The binder covers a surface made of strands, loops and an adjoining helix, where acidic and basic side chains lie among aromatic ones. This surface belongs to a HicB family antitoxin from a type II toxin-antitoxin system of Gemmatimonadota, and the sequence may be just one domain of the protein.

Target: MIEYRGYTGIFEYDEEYEFFSGHIIDTRDGINFEGRTVAELKESMRHAVDDYLEFCEEKGRESPGCG

Starting minibinder, 94 residues: SRKLRRLQQTWIDLNGVRLRVVVRLPIDLRHMPTKQSNRFQTLIGMIADGQAVDAKDMRELAVSYIDDLIKYSDSEEDKRIAREAKRLVEEILN

The two are predicted to dock like this:
């Protein structure tokens, strides 16, 4: 599990394709992230959360998914 | 499950026009650019919560989503279907 800006992400490693994939567990909106290394995975999560919050503000999302 | 896939039919109310957006491609979301998929799903969540969504925003994301399907698909039949869907989206949401 990893946390960023109050969001919690979980992830799995796909041995066949050799990459991590994950998603945010405390939003109703689908927020996914991925990476080939743990460092890349964490960076991808930070970008996904930042982009989600930026997009919500831009489009006026009144309930940003933290439920 | 090692990776969640969300393949959903959705009803979209775009500025008083009810449209059935059907993404029938049984595609693995691992092949889709994550940023575009995340933004599209956020717009769907806004509609589900009763928030207005600009038809132009839905069109731009839908077209971008279909373009990525064409780029990443291994199947020429899937690419043909995706190109046809793109044309229809552009006509309906224009």
């Amino acid at each position: 599990m990893i946390e960023y800006r109050g969001y919690t992400g979980i992830f799995e490693y796909d041995e066949e394709y050799e990459f991590f994939s994950g998603h945010i567990i405390d939003t109703r909106d689908g927020i996914n992230f991925e990476g080939r290394t743990v460092a890349e995975l964490k960076e991808s999560m930070r970008h996904a959360v930042d982009d989600y919050l930026e997009f919500c503000e831009e489009k006026g999302r009144e309930s940003p998914g933290c439920g | 499950s090692r990776k969640l896939r969300r393949l959903q039919q959705t009803w979209i109310d775009l500025n008083g026009v009810r449209l059935r957006v059907v993404v029938r491609l049984p595609i693995d979301l691992r092949h889709m650019p994550t940023k575009q998929s995340n933004r599209f799903q956020t717009l769907i969540g806004m509609i589900a919560d009763g928030q207005a969504v600009d038809a132009k925003d839905m069109r731009e994301l839908a077209v971008s989503y279909i373009d990525d399907l064409i780029k990443y698909s291994d199947s020429e039949e899937d690419k043909r279907i995706a190109r046809e869907a793109k044309r229809l989206v552009e006509e309906i949401l224009n």

All structures here are computed, as is every verdict on whether a change helps, hurts or leaves binding alone. Each round modifies the best design so far and is compared with it. Residues belong to the binder unless labelled as the target's.

## Round 1

In helix 2, T34 packs against target N32 and hydrogen-bonds to target E34, while R39 forms a salt bridge with target D51 and touches target F55. What do T34V and R39Q do together?

Prediction: Predicted affinity is about the same, and the starting design stays. Losing a hydroxyl and a charge might seem costly, but the variant cannot be placed reliably, so its contacts offer no explanation.

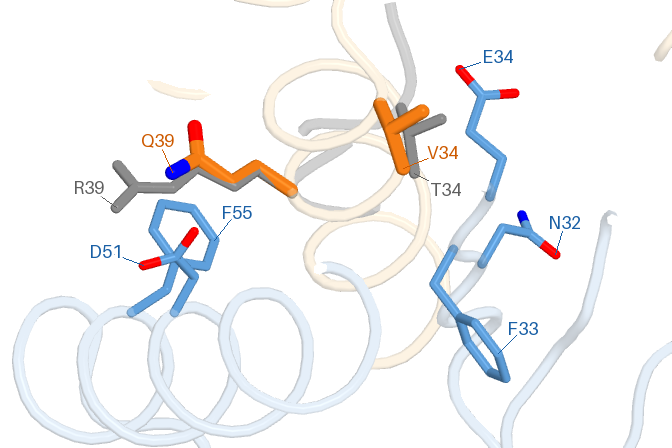
T34V and R39Q with target N32, E34, D51 and F55, showing old side chains in gray, new ones in orange and target residues in blue. Here and below, any dashes link polar atoms that lie close in one sampled model; a bond that most other predictions lack is treated as absent in the text.

## Round 2

R2 in helix 1 pairs with target E16, and K35 in helix 2 with target D51. What if R2Q and K35R accompany T34S and R39I, at the positions just tested?

Prediction: The set is dropped, as predicted affinity is lower. Its placement is uncertain. Removing positive charges that face acidic residues may contribute, though R39 lost its charge without evident cost in round 1.

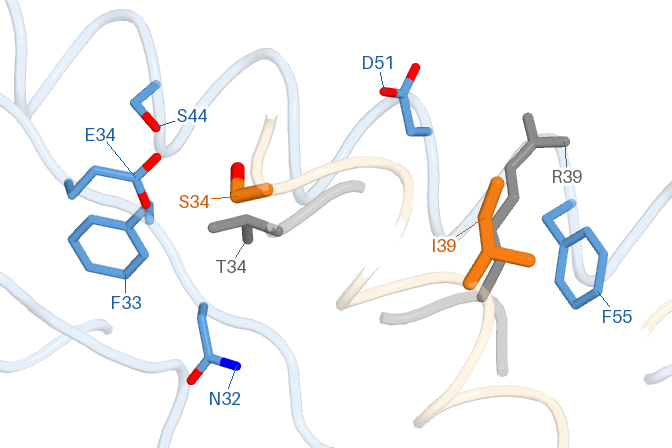
T34S and R39I with target N32, E34, D51 and F55.

## Round 3

K35 lies against target D51 in a salt bridge, and G45, further along helix 2, grazes target D29 and R61. How do K35L and G45Q fare?

Prediction: Predicted affinity holds roughly level, and neither change is kept. No dependable pose emerges to show why an uncharged leucine is tolerated.

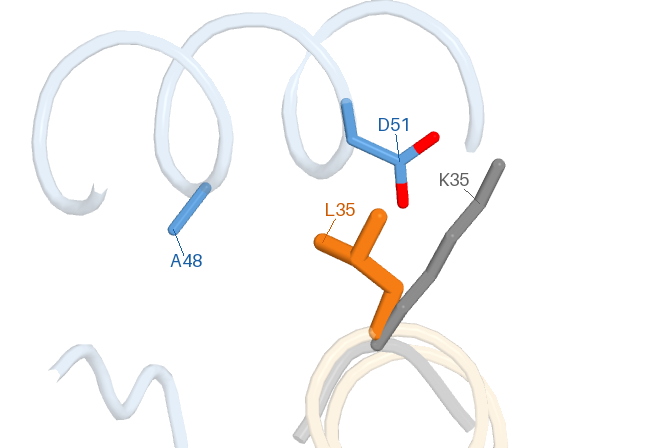
K35L with target A48 and D51.

## Round 4

H31 in helix 2 has no lasting target contact, while D57 in helix 3 pairs with target K59. What follows from H31R and D57E?

Prediction: Predicted affinity is higher, and both changes carry forward. E57 keeps the salt bridge and R31 finds no steady partner. T42 loses contact with target Y52, and Q51 its hydrogen bond to the target G60 backbone. Glutamate's longer reach or arginine's attraction to an acidic target might help, but the contacts do not explain the gain.

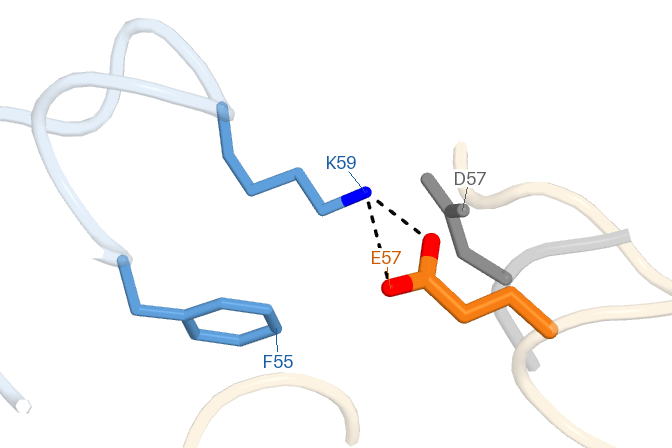
D57E with target F55 and K59.

## Round 5

R30 rests on target Y17 and F19, and T42 on target F55. D49 forms salt bridges with target R28 and R61, and the loop residue Q51 hydrogen-bonds to the target K59 backbone. What is the effect of R30W, T42S, D49Y and Q51Y?

Prediction: Much lower predicted affinity rules this set out. The geometry is unresolved, but replacing an acid between arginines with tyrosine plausibly costs electrostatic attraction.

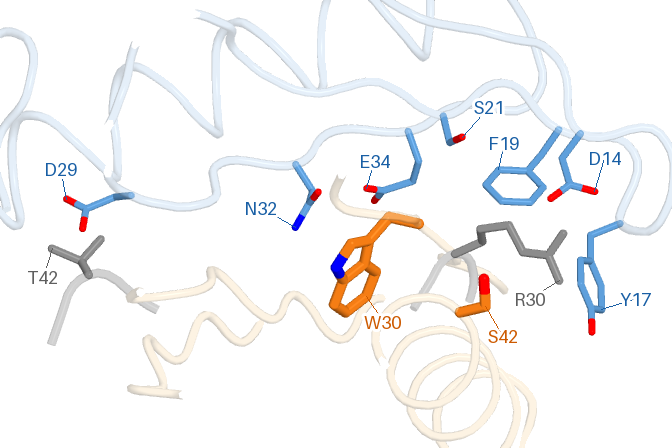
R30W and T42S with target Y17, F19, D29 and N32.

## Round 6

N38 packs against target I31 and hydrogen-bonds to the target N32 backbone. M46 lies along target K59 and R61, E57 pairs with target K59, and R30 touches target Y17 and F19. Where do R30W, N38W, M46E and E57Y lead?

Prediction: Predicted affinity is far lower, so none is kept. With no trustworthy pose, one can only suspect that tryptophan crowds the strand beside position 38, or that the lost salt bridge matters.

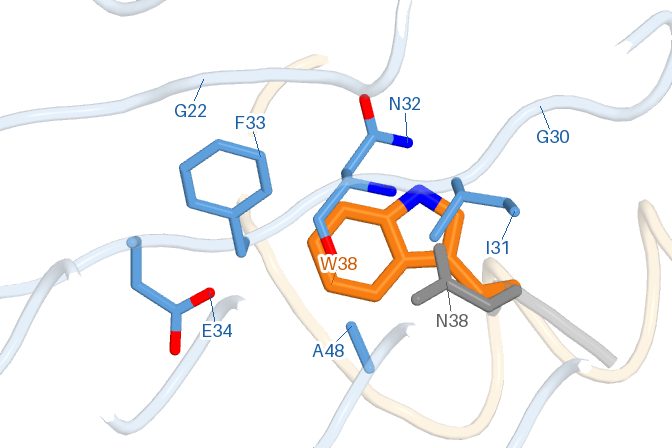
N38W, laid onto the earlier design's pose, with target I31, N32, F33 and A48.

## Round 7

In helix 2, D28 has no steady partner, T34 now only brushes target N32 and E34, K35 pairs with target D51, and T42 meets target F55. What about D28L, T34W, K35N and T42H?

Prediction: This variant is discarded with far lower predicted affinity and no clear placement. Rings replacing the small threonines may keep the helix from lying close to the target.

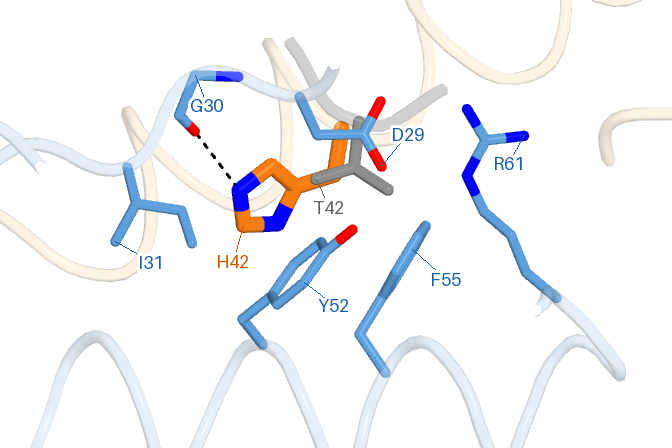
T42H with target D29, Y52, F55 and R61.

## Round 8

Q41 packs against target G30, and G45 just reaches target D29 and R61. Do Q41H and G45Q alter the picture?

Prediction: Predicted affinity is essentially unchanged, and the round 4 design stays. H41 only skims target G30, while Q45 packs against target R28 and D29. As in round 3, there seems to be room for glutamine at 45 without a net reward.

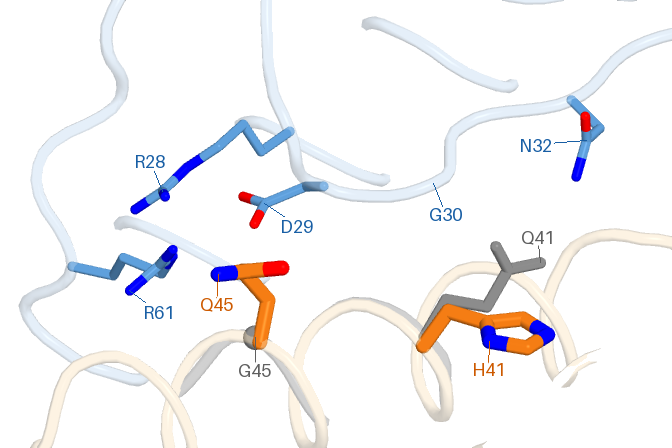
G45Q and Q41H with target R28, D29, G30 and R61.

## Round 9

T34 lightly touches target N32 and E34, and Q51 hydrogen-bonds to the target K59 backbone. What happens with T34N and Q51N?

Prediction: Predicted affinity is lower, and both are set aside. The pose is uncertain. Asparagine may be too short at 51, and it generally suits a helix poorly, which could matter at 34.

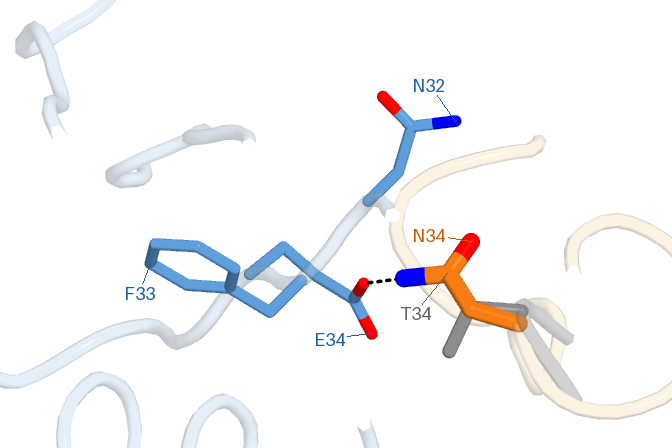
T34N with target N32, F33 and E34.

## Round 10

R39 now pairs with target D51 and E58, and both it and L43 touch target F55. D49 pairs with target R28 and R61, and E57 with target K59. How does the binder respond to R39L, L43K, D49V and E57D?

Prediction: Predicted affinity ends up much lower, and nothing carries forward. No convincing complex forms in the model. Charges vanish at 39 and 49 while one appears beside an aromatic ring, and any of these could contribute.

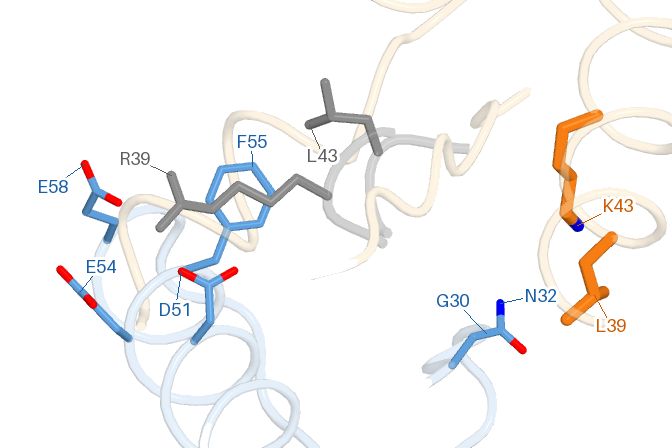
R39L and L43K, laid onto the earlier design's pose, with target D51, E54, F55 and E58.

## Round 11

T34 grazes target N32 and E34, T42 meets target F55, M46 lines target K59 and R61, and Q51 bonds to the target K59 backbone. What comes of T34Y, T42R, M46Y and Q51L?

Prediction: The set is rejected for far lower predicted affinity. Its placement is unreliable, but bulk along helix 2 may obstruct the fit, and leucine's side chain cannot hydrogen-bond.

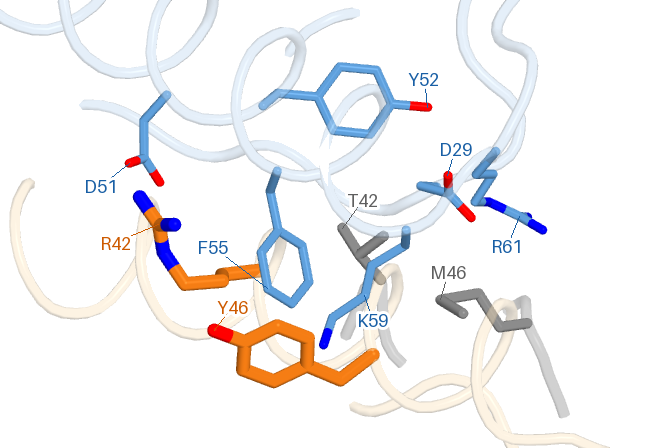
T42R and M46Y, laid onto the earlier design's pose, with target Y52, F55, K59 and R61.

## Round 12

I12, V23 and R24 in helix 1 have no steady target contacts, while K35 pairs with target D51. What results from I12L, V23N, R24K and K35R?

Prediction: Predicted affinity is far higher, making this the best design so far. The binder shifts. N23 packs against target F19, and its backbone hydrogen-bonds to target R36, which K24 grazes. L12 still has no steady contact, and R35 keeps the salt bridge. Elsewhere R18 pairs with target E34, while I27 packs against target E40 and R30 forms a salt bridge with it. The broader interface probably explains the gain, though no single change can be credited.

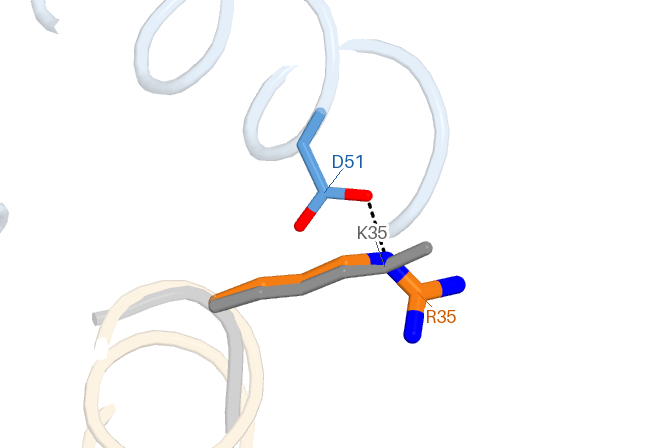
K35R with target D51.

## Round 13

N23 meets target F19 and R36, T34 hydrogen-bonds to target E34, Q41 touches target G30, and M46 lies along target K59 and R61. How do N23W, T34K, Q41N and M46Q compare?

Prediction: With predicted affinity much lower, all are dropped. No firm pose is found. Large residues at 23 or 34 may not fit, or methionine's nonpolar packing may be missed.

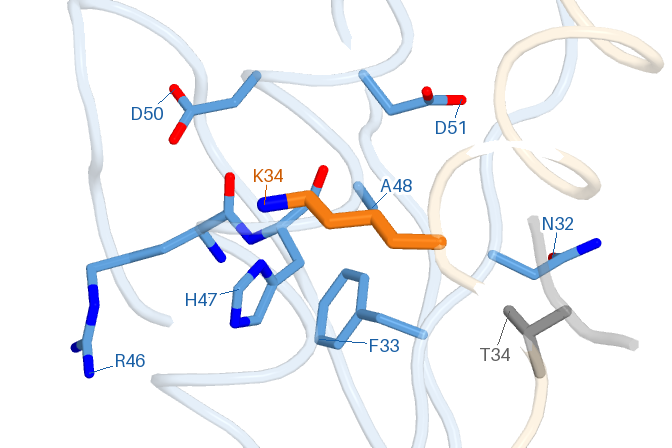
T34K, laid onto the earlier design's pose, with target N32, F33, H47 and D51.

## Round 14

N23 packs against target F19 and bonds through its backbone to target R36, while Q41 rests on target G30. What do N23V and Q41G bring?

Prediction: Predicted affinity barely moves, and the round 12 design stays. V23 touches target Y17 and F19 and keeps the backbone bond, while G41 has no steady contact. W11 gains packing on target G30 and N15 a hydrogen bond to target N32, but T42 leaves target D29. Asparagine at 23 thus seems dispensable, as a backbone bond needs no particular side chain.

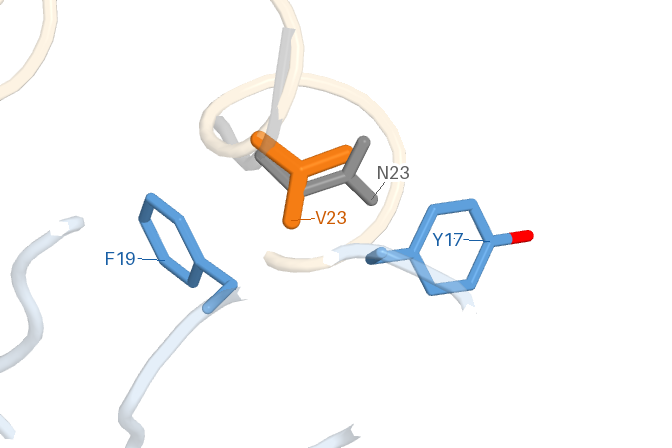
N23V with target Y17 and F19.

## Round 15

Q41 touches target G30, and L43 packs against target F55. What is the outcome of Q41A and L43F?

Prediction: Neither is adopted, since predicted affinity is about equal. A41 brushes target D29 and G30, and F43 reaches target K59 as well as F55. Either hydrophobic residue seems adequate at 43.

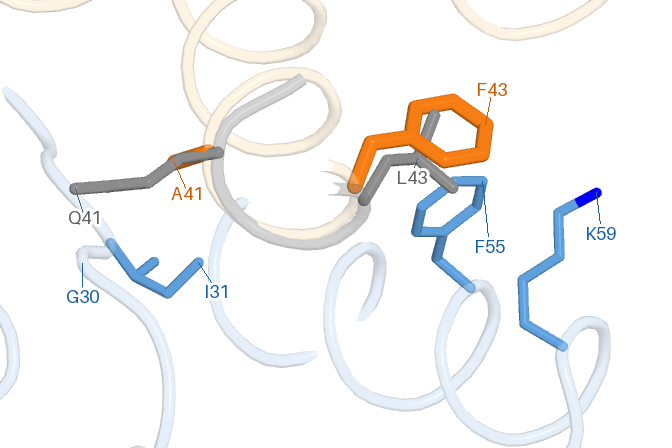
L43F and Q41A with target G30, F55 and K59.

## Round 16

R18 pairs with target E34, and N38 packs against target I31 while hydrogen-bonding to the target N32 backbone. What do R18T and N38K do?

Prediction: Predicted affinity is far lower, and both are dropped. T18 has no steady contact. K38 keeps the hydrogen bond and packs against target I31, N32 and A48, yet R30 leaves target F19, T42 leaves target D29, and R35 loses its salt bridge to target D51. The missing R18 charge, a long lysine displacing the helix, or both may be responsible.

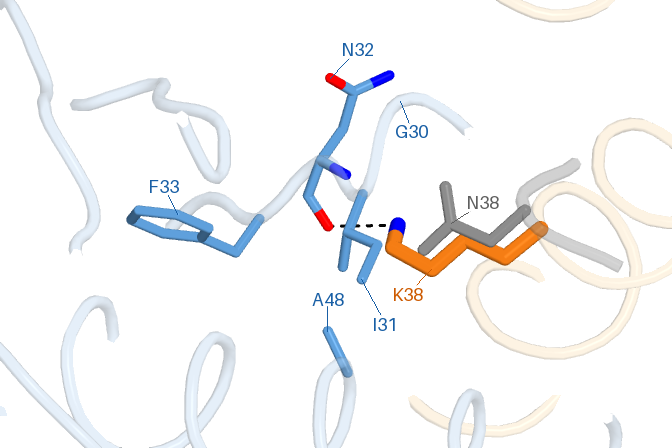
N38K with target I31, N32 and A48.

## What this target wants

The round 12 design is the best overall, with a confidently modelled interface and far higher predicted affinity than the start. It carries I12L, V23N, R24K, H31R, K35R and D57E.

Final sequence: SRKLRRLQQTWLDLNGVRLRVVNKLPIDLRRMPTRQSNRFQTLIGMIADGQAVDAKEMRELAVSYIDDLIKYSDSEEDKRIAREAKRLVEEILN

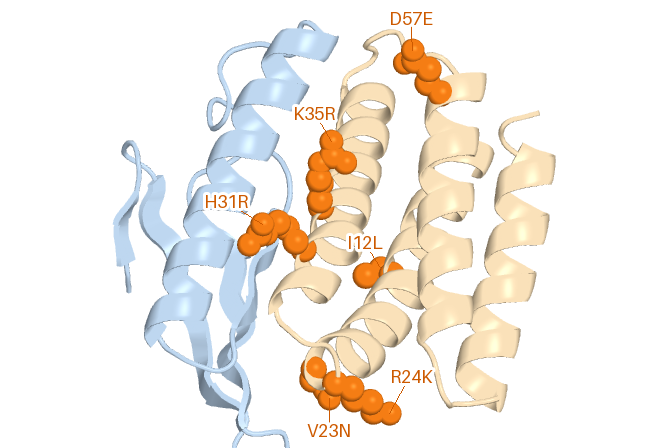
The whole final complex, with the target pale blue, the binder pale orange and side chains that differ from the start as orange spheres.

The predictions favor matching the target's charges, although no round isolates a single change. Arginines at 18, 30 and 31 meet target E34, E40 and E43 respectively, and those at 35 and 39 meet target D51, though losing either of these last charges was tolerated early on. Acidic D49 faces target R28 and R61, and E57 faces target K59. Every variant replacing D49 had far lower predicted affinity.

Along helix 2, the models favor compact polar residues at 34, 38 and 42, against the target's strands and F55. They favor a hydrophobic residue at 43 on target F55, and methionine at 46 along target K59 and R61. Glutamine at 51 hydrogen-bonds to the target's G60–R61 loop, while V22 and N23 cover target F19. Positions 41 and 45 appear forgiving.

The predictions argue against large side chains at 34, 38 and 42, tryptophan at 30, and removing the charge at 18 or 49. Extra contact from one side chain does little good if the rest of the modelled interface loosens.